# A minibinder against a polysaccharide pyruvyl transferase family protein

The starting design was a 68-residue minibinder that laid its first helix and its third strand against the target, a polysaccharide pyruvyl transferase family protein from Lactobacillaceae.

Target: MANFYINPNNVVHELPKNNQPKFFMFGVPSYTNLGDQAISLAERKYIEAEFPDYQYIEIVEEDDDAAIPVVKQCITKQDIVAFTGGGNMGNLYLNHERARRKVFSSFTDNLTISFPQSIHFEDNEAGLYEQKLSQEAYQKNPNLVLVARDAQSYH

Starting design: RRVYRLRDLEPLYRRIARLAIRYLPSDEDDIRVFVERRRGFTVIVLQDPDGDEAAFIVRGDSDFLPPR

Structure prediction before any mutation:
């Protein structure tokens, strides 16, 4: 299955318009860090193995905000929405957490999957506030599945 | 009894379980599945024989087990 890369500067022109079910992965890192590239490759391989009938579409993190309305124009009920993993949930990676909240609150009629990560909110007023915002956003999506990497993460 | 195996999950949730356990070294056939219901959501705990765990969380009305 061909993966479509959404160019950071031109999101709208790359989304396919066909009847194949689509798997939209948001938050994909665009930088050359080998650890992040390994995570993205592993996610692609998992999706190819478990969802072979789906067209895998990656959306780089810089394009998340611009891509949401574009994806909403073409998404169907059979499509899946996901956010990349790798330990970026919680208030230590606020850009990613806020983007995740936005994505999952925007696609409440589709299966939505938060890919494996460690979940951490600081034990202070800022962490409690961000945790509350995340809980409120995720509770609005009845189709959300949160995948945790370890037992301490799923509280 | 609340102990399940991955093969007891609905196919979609079996795929999600395989995602959750990718970092565990154990064969999926050796994974024990526990269901922990909370107010408004359910935690699906996936435990290997050494006691290491992964999990996924679904809304409380999700159909992750087939009717049996």
């Amino acid at each position: 299955m061909a993966n479509f890369y959404i160019n950071p500067n031109n999101v709208v022109h790359e989304l396919p318009k066909n009847n194949q079910p689509k798997f939209f992965m948001f938050g994909v890192p665009s930088y050359t860090n080998l650890g992040d590239q390994a995570i993205s490759l592993a996610e692609r391989k998992y999706i190819e193995a478990e969802f072979p009938d789906y067209q895998y579409i990656e959306i780089v993190e810089e394009d998340d905000d611009a891509a949401i309305p574009v994806v909403k124009q073409c998404i169907t009920k059979q499509d899946i929405v996901a956010f990349t993993g790798g330990g970026n949930m919680g208030n230590l990676y606020l850009n990613h957490e806020r983007a995740r909240r936005k994505v999952f609150s925007s696609f409440t009629d589709n299966l939505t999957i938060s890919f494996p990560q460690s979940i951490h909110f600081e034990d202070n007023e800022a962490g409690l506030y961000e945790q509350k915002l995340s809980q409120e956003a995720y509770q609005k999506n009845p189709n959300l599945v949160l995948v945790a990497r370890d037992a301490q993460s799923y509280h | 009894r609340r102990v399940y195996r991955l093969r007891d999950l609905e196919p979609l949730y079996r795929r999600i379980a395989r995602l959750a356990i990718r970092y565990l070294p154990s064969d999926e056939d050796d994974i024990r599945v526990f269901v922990e219901r909370r107010r408004g959501f359910t935690v699906i705990v996936l435990q290997d024989p050494d006691g290491d765990e992964a999990a996924f969380i679904v809304r409380g009305d999700s159909d992750f087990l087939p009717p049996r």

On the binder's helix, L12, I16 and L19 met a largely nonpolar target surface that included F51, L111, F115, V145 and V147, while R15 and R18 lay against the target's E50. On the strand, A55 and I57 made backbone hydrogen bonds with the target's A148 and L146, and R59 reached its Q139 and P142.

All structures and outcomes here were computed, and none was measured by experiment. Each mutant was made from, and compared with, the best design up to that point, called the incumbent. Edits always refer to binder residues.

## The nonpolar face of the helix

For L19W with A20D, the predicted change in binding was a large decrease. The mutant had no reliable pose. L19 had nestled among the target's Y46, F115, P116 and V147, and A20 had grazed V147. Tryptophan may have been too bulky there, and aspartate brought a charge to a nonpolar surface.

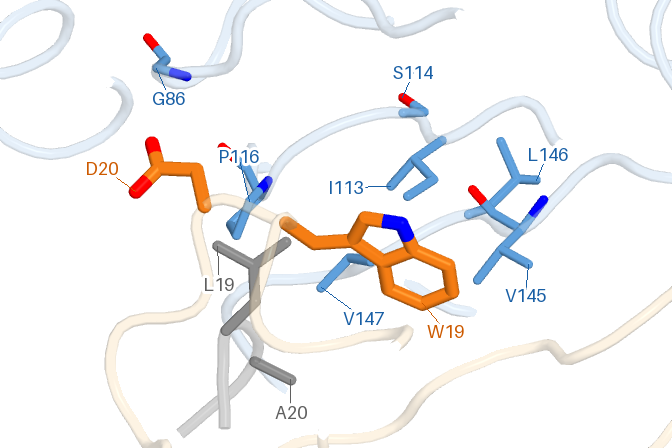
L19W and A20D laid onto the earlier pose near target I113, P116 and V147, with old side chains gray, new ones orange and target residues blue, as in all close-ups. Each close-up shows one of several predicted models, with close polar atoms joined by dashes; the description keeps to bonds found in a majority of the models.

Following L12W and L19K, the complex was predicted to be far less stable, again with no trustworthy pose. L12 had rested on the target's F51 and L111, where tryptophan would need more room. Lysine at 19 risked burying a charge, which is costly without an acidic partner.

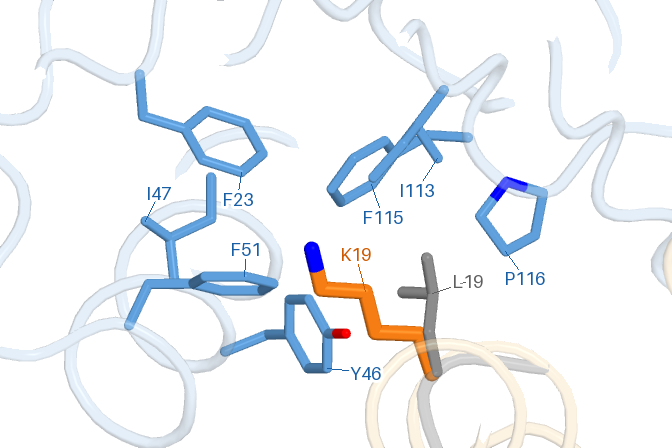
L19K laid onto the earlier pose, with target Y46, F115 and P116.

## The edge of the strand

There was reason to expect that L12V with A54V made binding much weaker. The shorter valine at 12 lost the target's F51 and only brushed L111, while V54 stayed as marginal as alanine beside its A148 and R149. Binder R15 also traded its contacts with Y46 and E50 for a salt bridge to the target's D53, suggesting that the helix had settled differently.

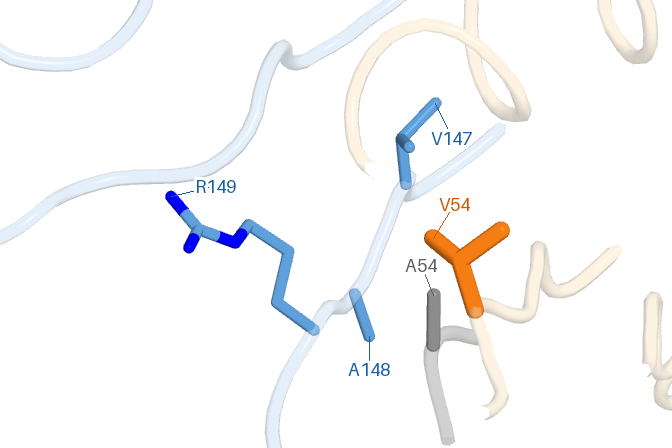
A54V beside target V147, A148 and R149.

The modelled interaction of the E53D, A54Q mutant lost much strength against the incumbent. Binder E53 had leaned on the target's A151, but the shorter aspartate kept no lasting contact, and Q54 only skimmed R149. The pose shifted and binder L19 left P116 and V147, so edits on the strand seemed able to disturb the helix.

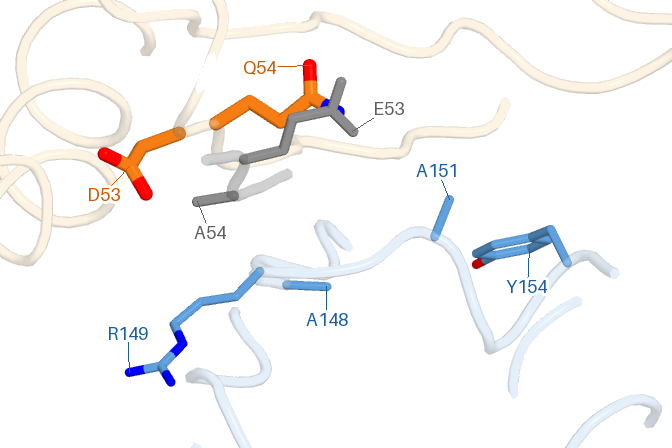
E53D and A54Q with target A148, R149, A151 and Y154.

## The helix and its flanking contacts

As a variant of the incumbent, L19H with R59W was predicted to be a far weaker binder. It could not be placed with confidence. Histidine put a polar ring into leucine's nonpolar site, and tryptophan replaced the arginine that had hydrogen-bonded to the backbone of the target's Q139. Either could have been responsible.

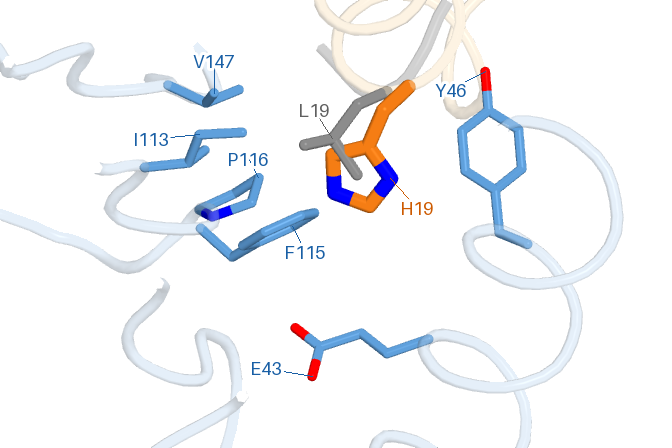
L19H among target Y46, F115, P116 and V147.

L19Q with Y23V brought a large decrease in computed binding, and no dependable pose emerged. Glutamine is close to leucine in size, but its amide needs hydrogen bonds that a nonpolar site supplies poorly. Valine also removed the ring that had lain against the target's R149.

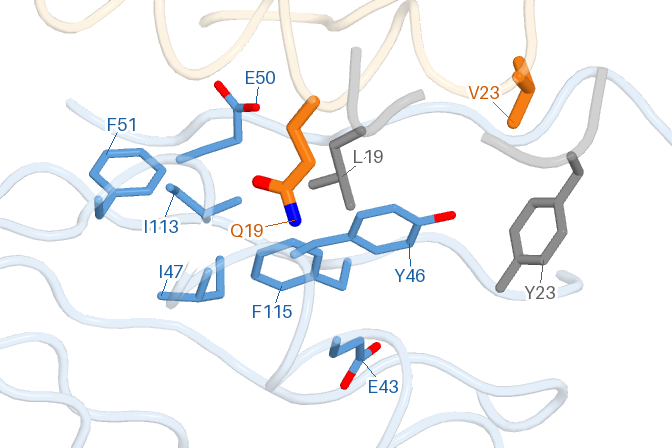
L19Q and Y23V, with target Y46, E50 and F115 among the residues drawn.

After R18E and R22I, the modelled complex was much less stable, and its arrangement was uncertain. R18 had formed a salt bridge with the target's E50, so glutamate probably turned attraction into repulsion. Isoleucine replaced the long R22 side chain that had touched the target's Y46. None of these mutants had displaced the starting design.

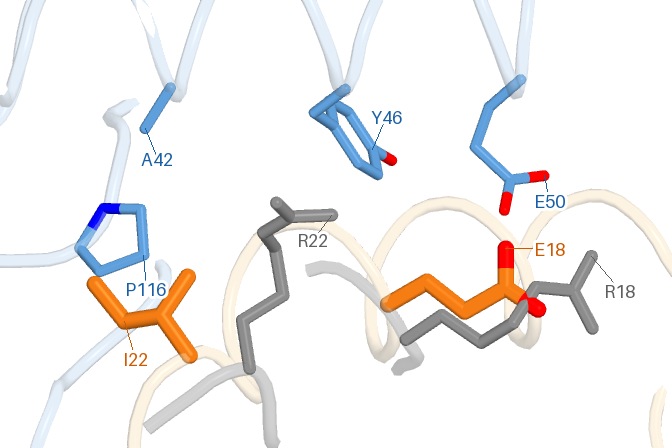
R18E and R22I laid onto the earlier pose beside target Y46 and E50.

## The end of the strand and the following loop

R59N with S62K was expected to make binding stronger. Asparagine gave up arginine's bond to the target's Q139 but hydrogen-bonded to the backbone of Y138 and N141. It kept the contact with P142, packed against L144 and also paired with L144 backbone to backbone. Where S62 had made no lasting contact, lysine bonded to the backbone of P142.

Binder E53 lost the target's A151, but the new bonds apparently outweighed that. A short amide suits exposed backbone because it can donate and accept hydrogen bonds with little flexibility to lose. The credit could not be divided between the edits, and both were carried into the new incumbent.

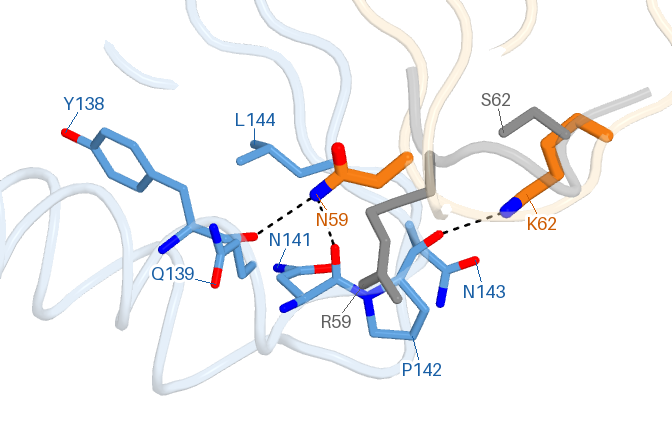
R59N and S62K with target Y138, N141, P142 and L144.

## Side chains along the helix and strand

The predicted interaction of the R18A, G60I mutant fell far below the incumbent's. Alanine could not form the salt bridge and merely grazed the target's Y46 and E50. I60 made no steady contact where glycine had brushed P142, and binder N59 lost its packing on L144 and K62 its bond to P142. The loop may have needed glycine's flexibility.

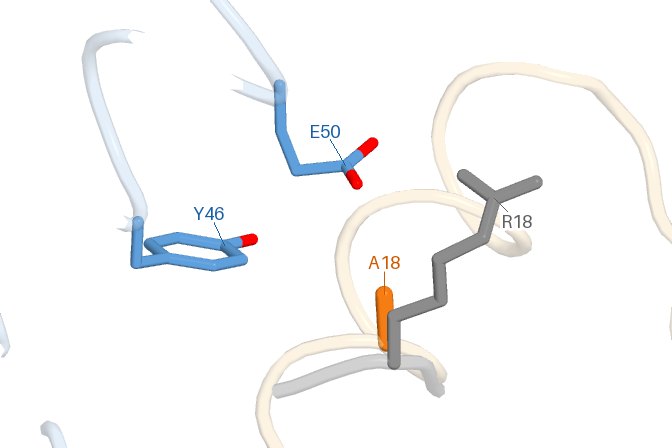
R18A facing target Y46 and E50.

The Y23R, I57V mutant was predicted to bind about as well as the incumbent, which stayed in place. Tyrosine had by now only brushed the target's R149, whereas arginine lay against it and bonded to its backbone. V57 kept the backbone bond to L146 but lost isoleucine's contact with Y154. A gain and a loss may have cancelled, or neither mattered much.

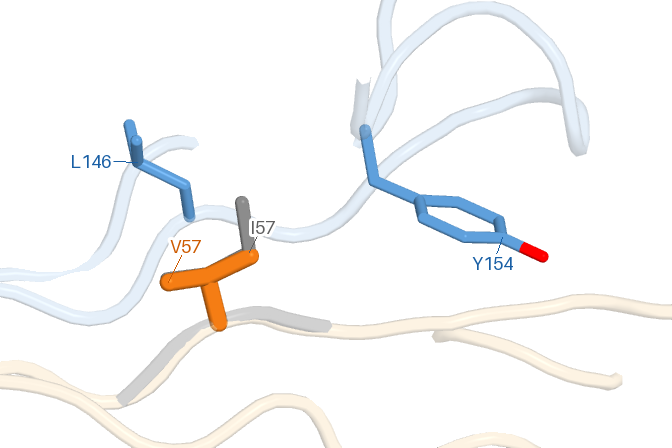
I57V beside target L146 and Y154.

For L12Q with N59S, the computed change in binding was a large decrease. Polar Q12 lost the target's F51 and hardly reached L111. Serine kept the bonds to N141 and L144 but lost the bond to Y138 and the packing on L144, so a hydroxyl appeared to do only part of the amide's work.

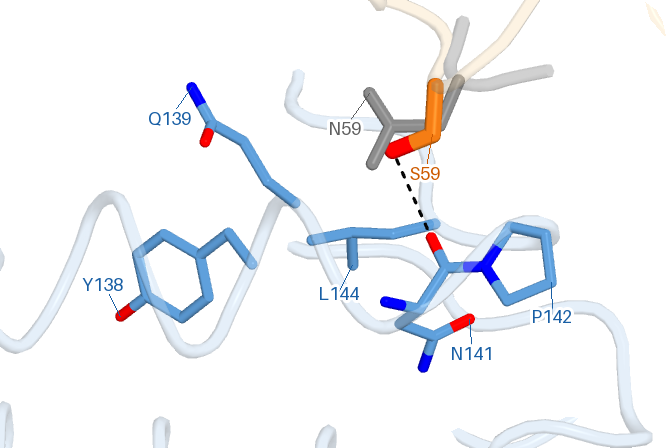
N59S with target Y138, N141, P142 and L144.

Following R15S and I57L, the complex was predicted to be less stable. Serine kept the backbone bond to the target's Y46 and hydrogen-bonded to E50, but it lacked arginine's positive charge and its reach to F51. L57 still paired with L146 but lost Y154, and binder N59 no longer packed against L144.

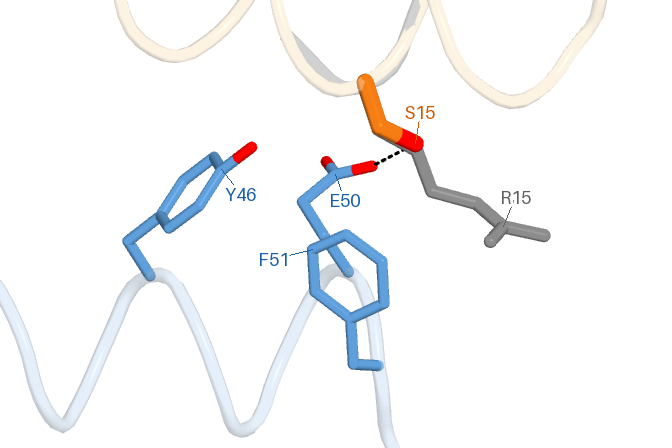
R15S with target Y46, E50 and F51.

There was reason to expect much weaker binding from R15D with Y23Q. Aspartate set a negative charge close to the target's E50 and lost the bond to Y46, while binder L19 came away from P116 and V147. Q23 gained packing and a hydrogen bond at R149, so repulsion at position 15 seemed the likelier cause.

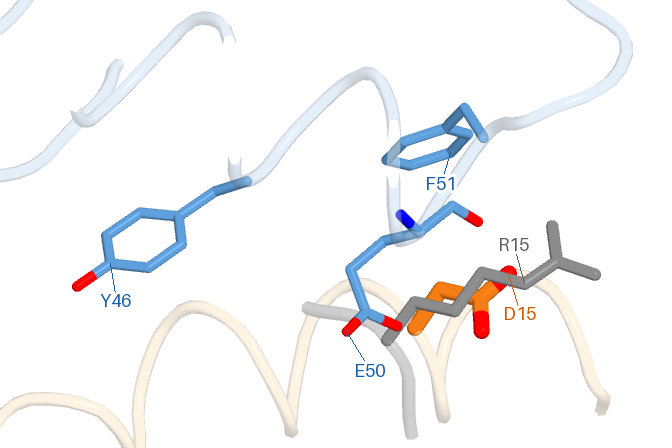
R15D near target Y46, E50 and F51.

## The loops and the helix face

The modelled interaction of the Y23F, F64V mutant gained strength over the incumbent. Without the hydroxyl, the ring at 23 lay against the target's R149 instead of grazing it, and aromatic rings are good partners for arginine. Position 64 had no steady contact before or after.

Elsewhere, binder K62 gained a hydrogen bond to the target's N143 and I16 moved onto I113, while I16, F56 and V58 all left V145. These mixed changes did not fully explain the gain or show which edit caused it. Both edits were kept, making this mutant the incumbent.

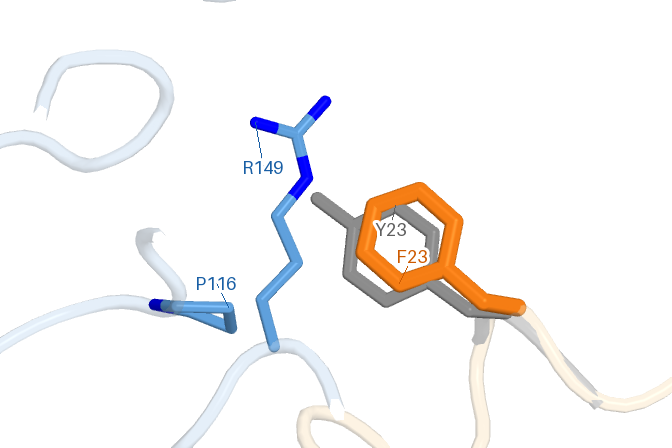
Y23F beside target P116 and R149.

As a variant of the incumbent, L12R with A55V was a weaker binder in the prediction. V55 kept the backbone bond to the target's A148 and the contact with Y154, and added D150 and A151. Like valine and glutamine before it, however, arginine at 12 lost F51 and only skimmed L111. That loss, with binder L19 leaving V147, may have outweighed the additions.

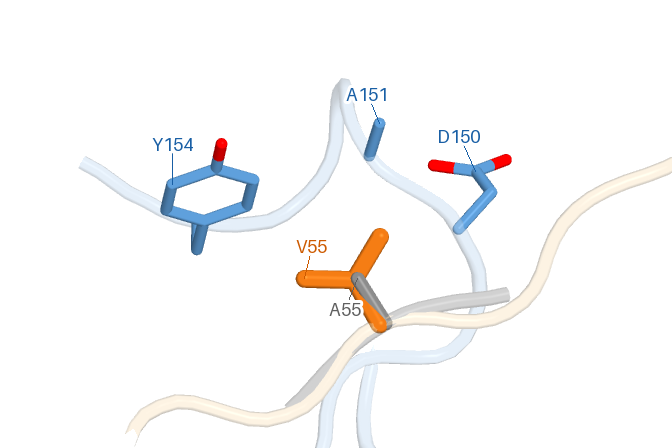
A55V with target D150, A151 and Y154.

I16V with L19I gave a decrease in predicted binding. The shorter V16 barely reached the target's I113. I19 touched E50 and F115 but lost Y46, P116 and V147, and binder R15 lost its bond to Y46. Isoleucine has leucine's size but branches nearer the backbone, so shape seemed to matter as well as hydrophobicity.

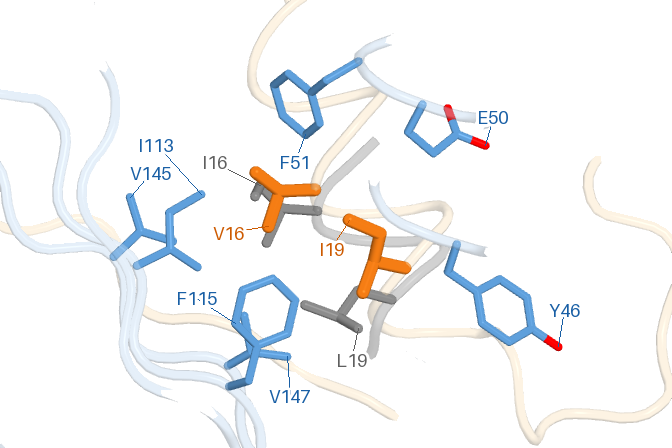
I16V and L19I with target Y46, E50, I113, F115 and V147.

After L19F and K62R, the computed complex was less stable. Phenylalanine kept all of leucine's partners, though binder F23 lost the target's R149, perhaps displaced by the larger ring. R62 held the bond to N143 but not the one to the backbone of P142.

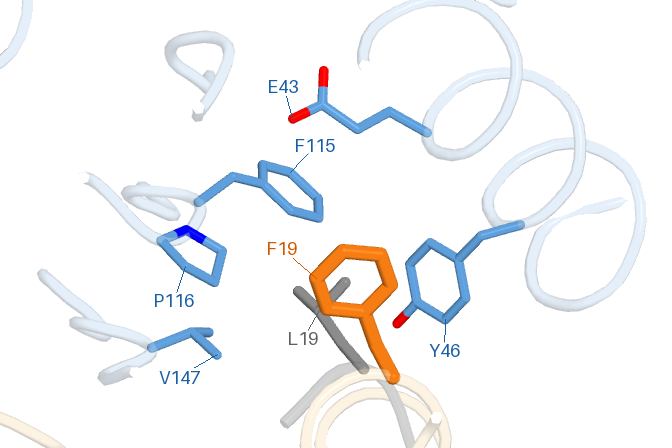
L19F among target Y46, F115, P116 and V147.

R15Y with F23Q was expected to make binding much weaker. Tyrosine kept the target's F51 but gave up the hydrogen bonds to Y46 and E50, and binder L12 lost F51. Q23 still lay on R149 and bonded to the backbone of A148 and R149, which evidently did not compensate.

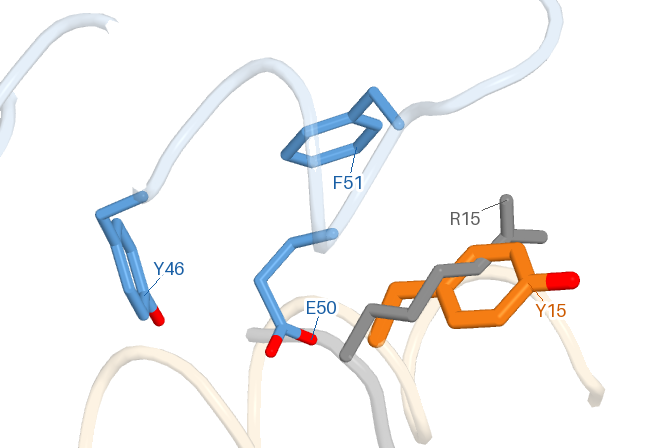
R15Y with target Y46, E50 and F51.

The predicted interaction of the F23L, K62P mutant lost much strength against the incumbent. L23 touched the target's P116 and R149 and made a backbone bond to R149. Proline, which cannot donate a hydrogen bond and restricts the backbone, lost lysine's bonds to P142 and N143, and binder N59 lost its packing on L144. The disturbed loop was the more plausible cause.

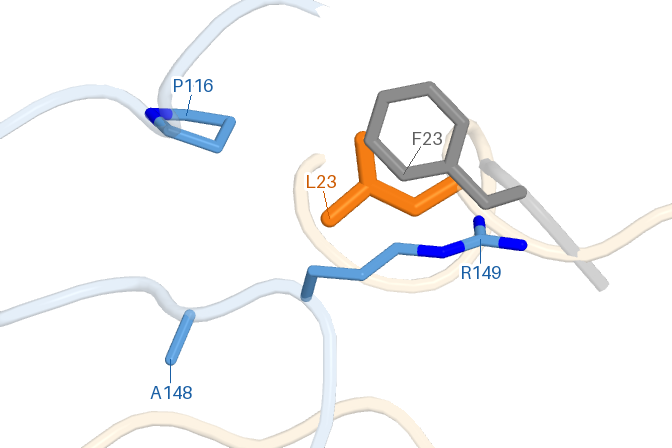
F23L with target P116, A148 and R149.

## The whole interface

The best design overall carried Y23F, R59N, S62K and F64V. Its interface was modelled with confidence, and it was predicted to bind far better than the start.

Final design: RRVYRLRDLEPLYRRIARLAIRFLPSDEDDIRVFVERRRGFTVIVLQDPDGDEAAFIVNGDKDVLPPR

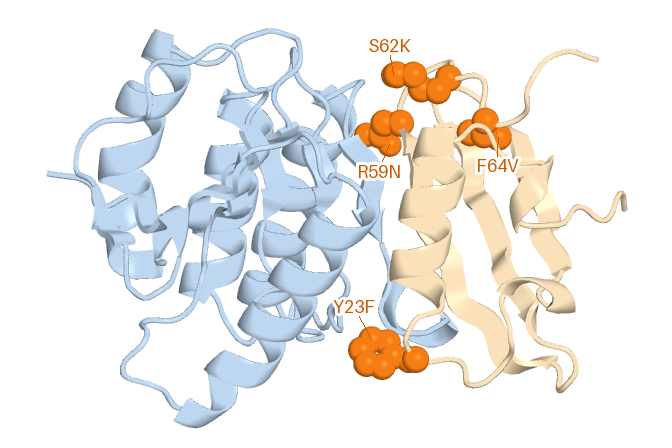
The final complex, with the target pale blue, the binder pale orange and the side chains that differ from the start as orange spheres.

Every mutant paired edits, so preferences at single positions remained inferences. On the binder's helix, the predictions favored leucine at 12 against the target's F51 and L111, isoleucine at 16 against I113, and leucine at 19 among Y46, F115, P116 and V147. Near the target's E50 they favored arginine at both 15 and 18.

Along the strand, the favored design used the backbone of positions 55, 57 and 59 to pair with the target's A148, L146 and L144. The predictions favored asparagine at 59 and lysine at 62 as hydrogen-bond partners for the target's Y138 to N143 stretch, and phenylalanine at 23 against R149. They argued against polar, charged or differently shaped side chains at 12 and 19, acids facing E50, and isoleucine at 60 or proline at 62 in the loop after the strand.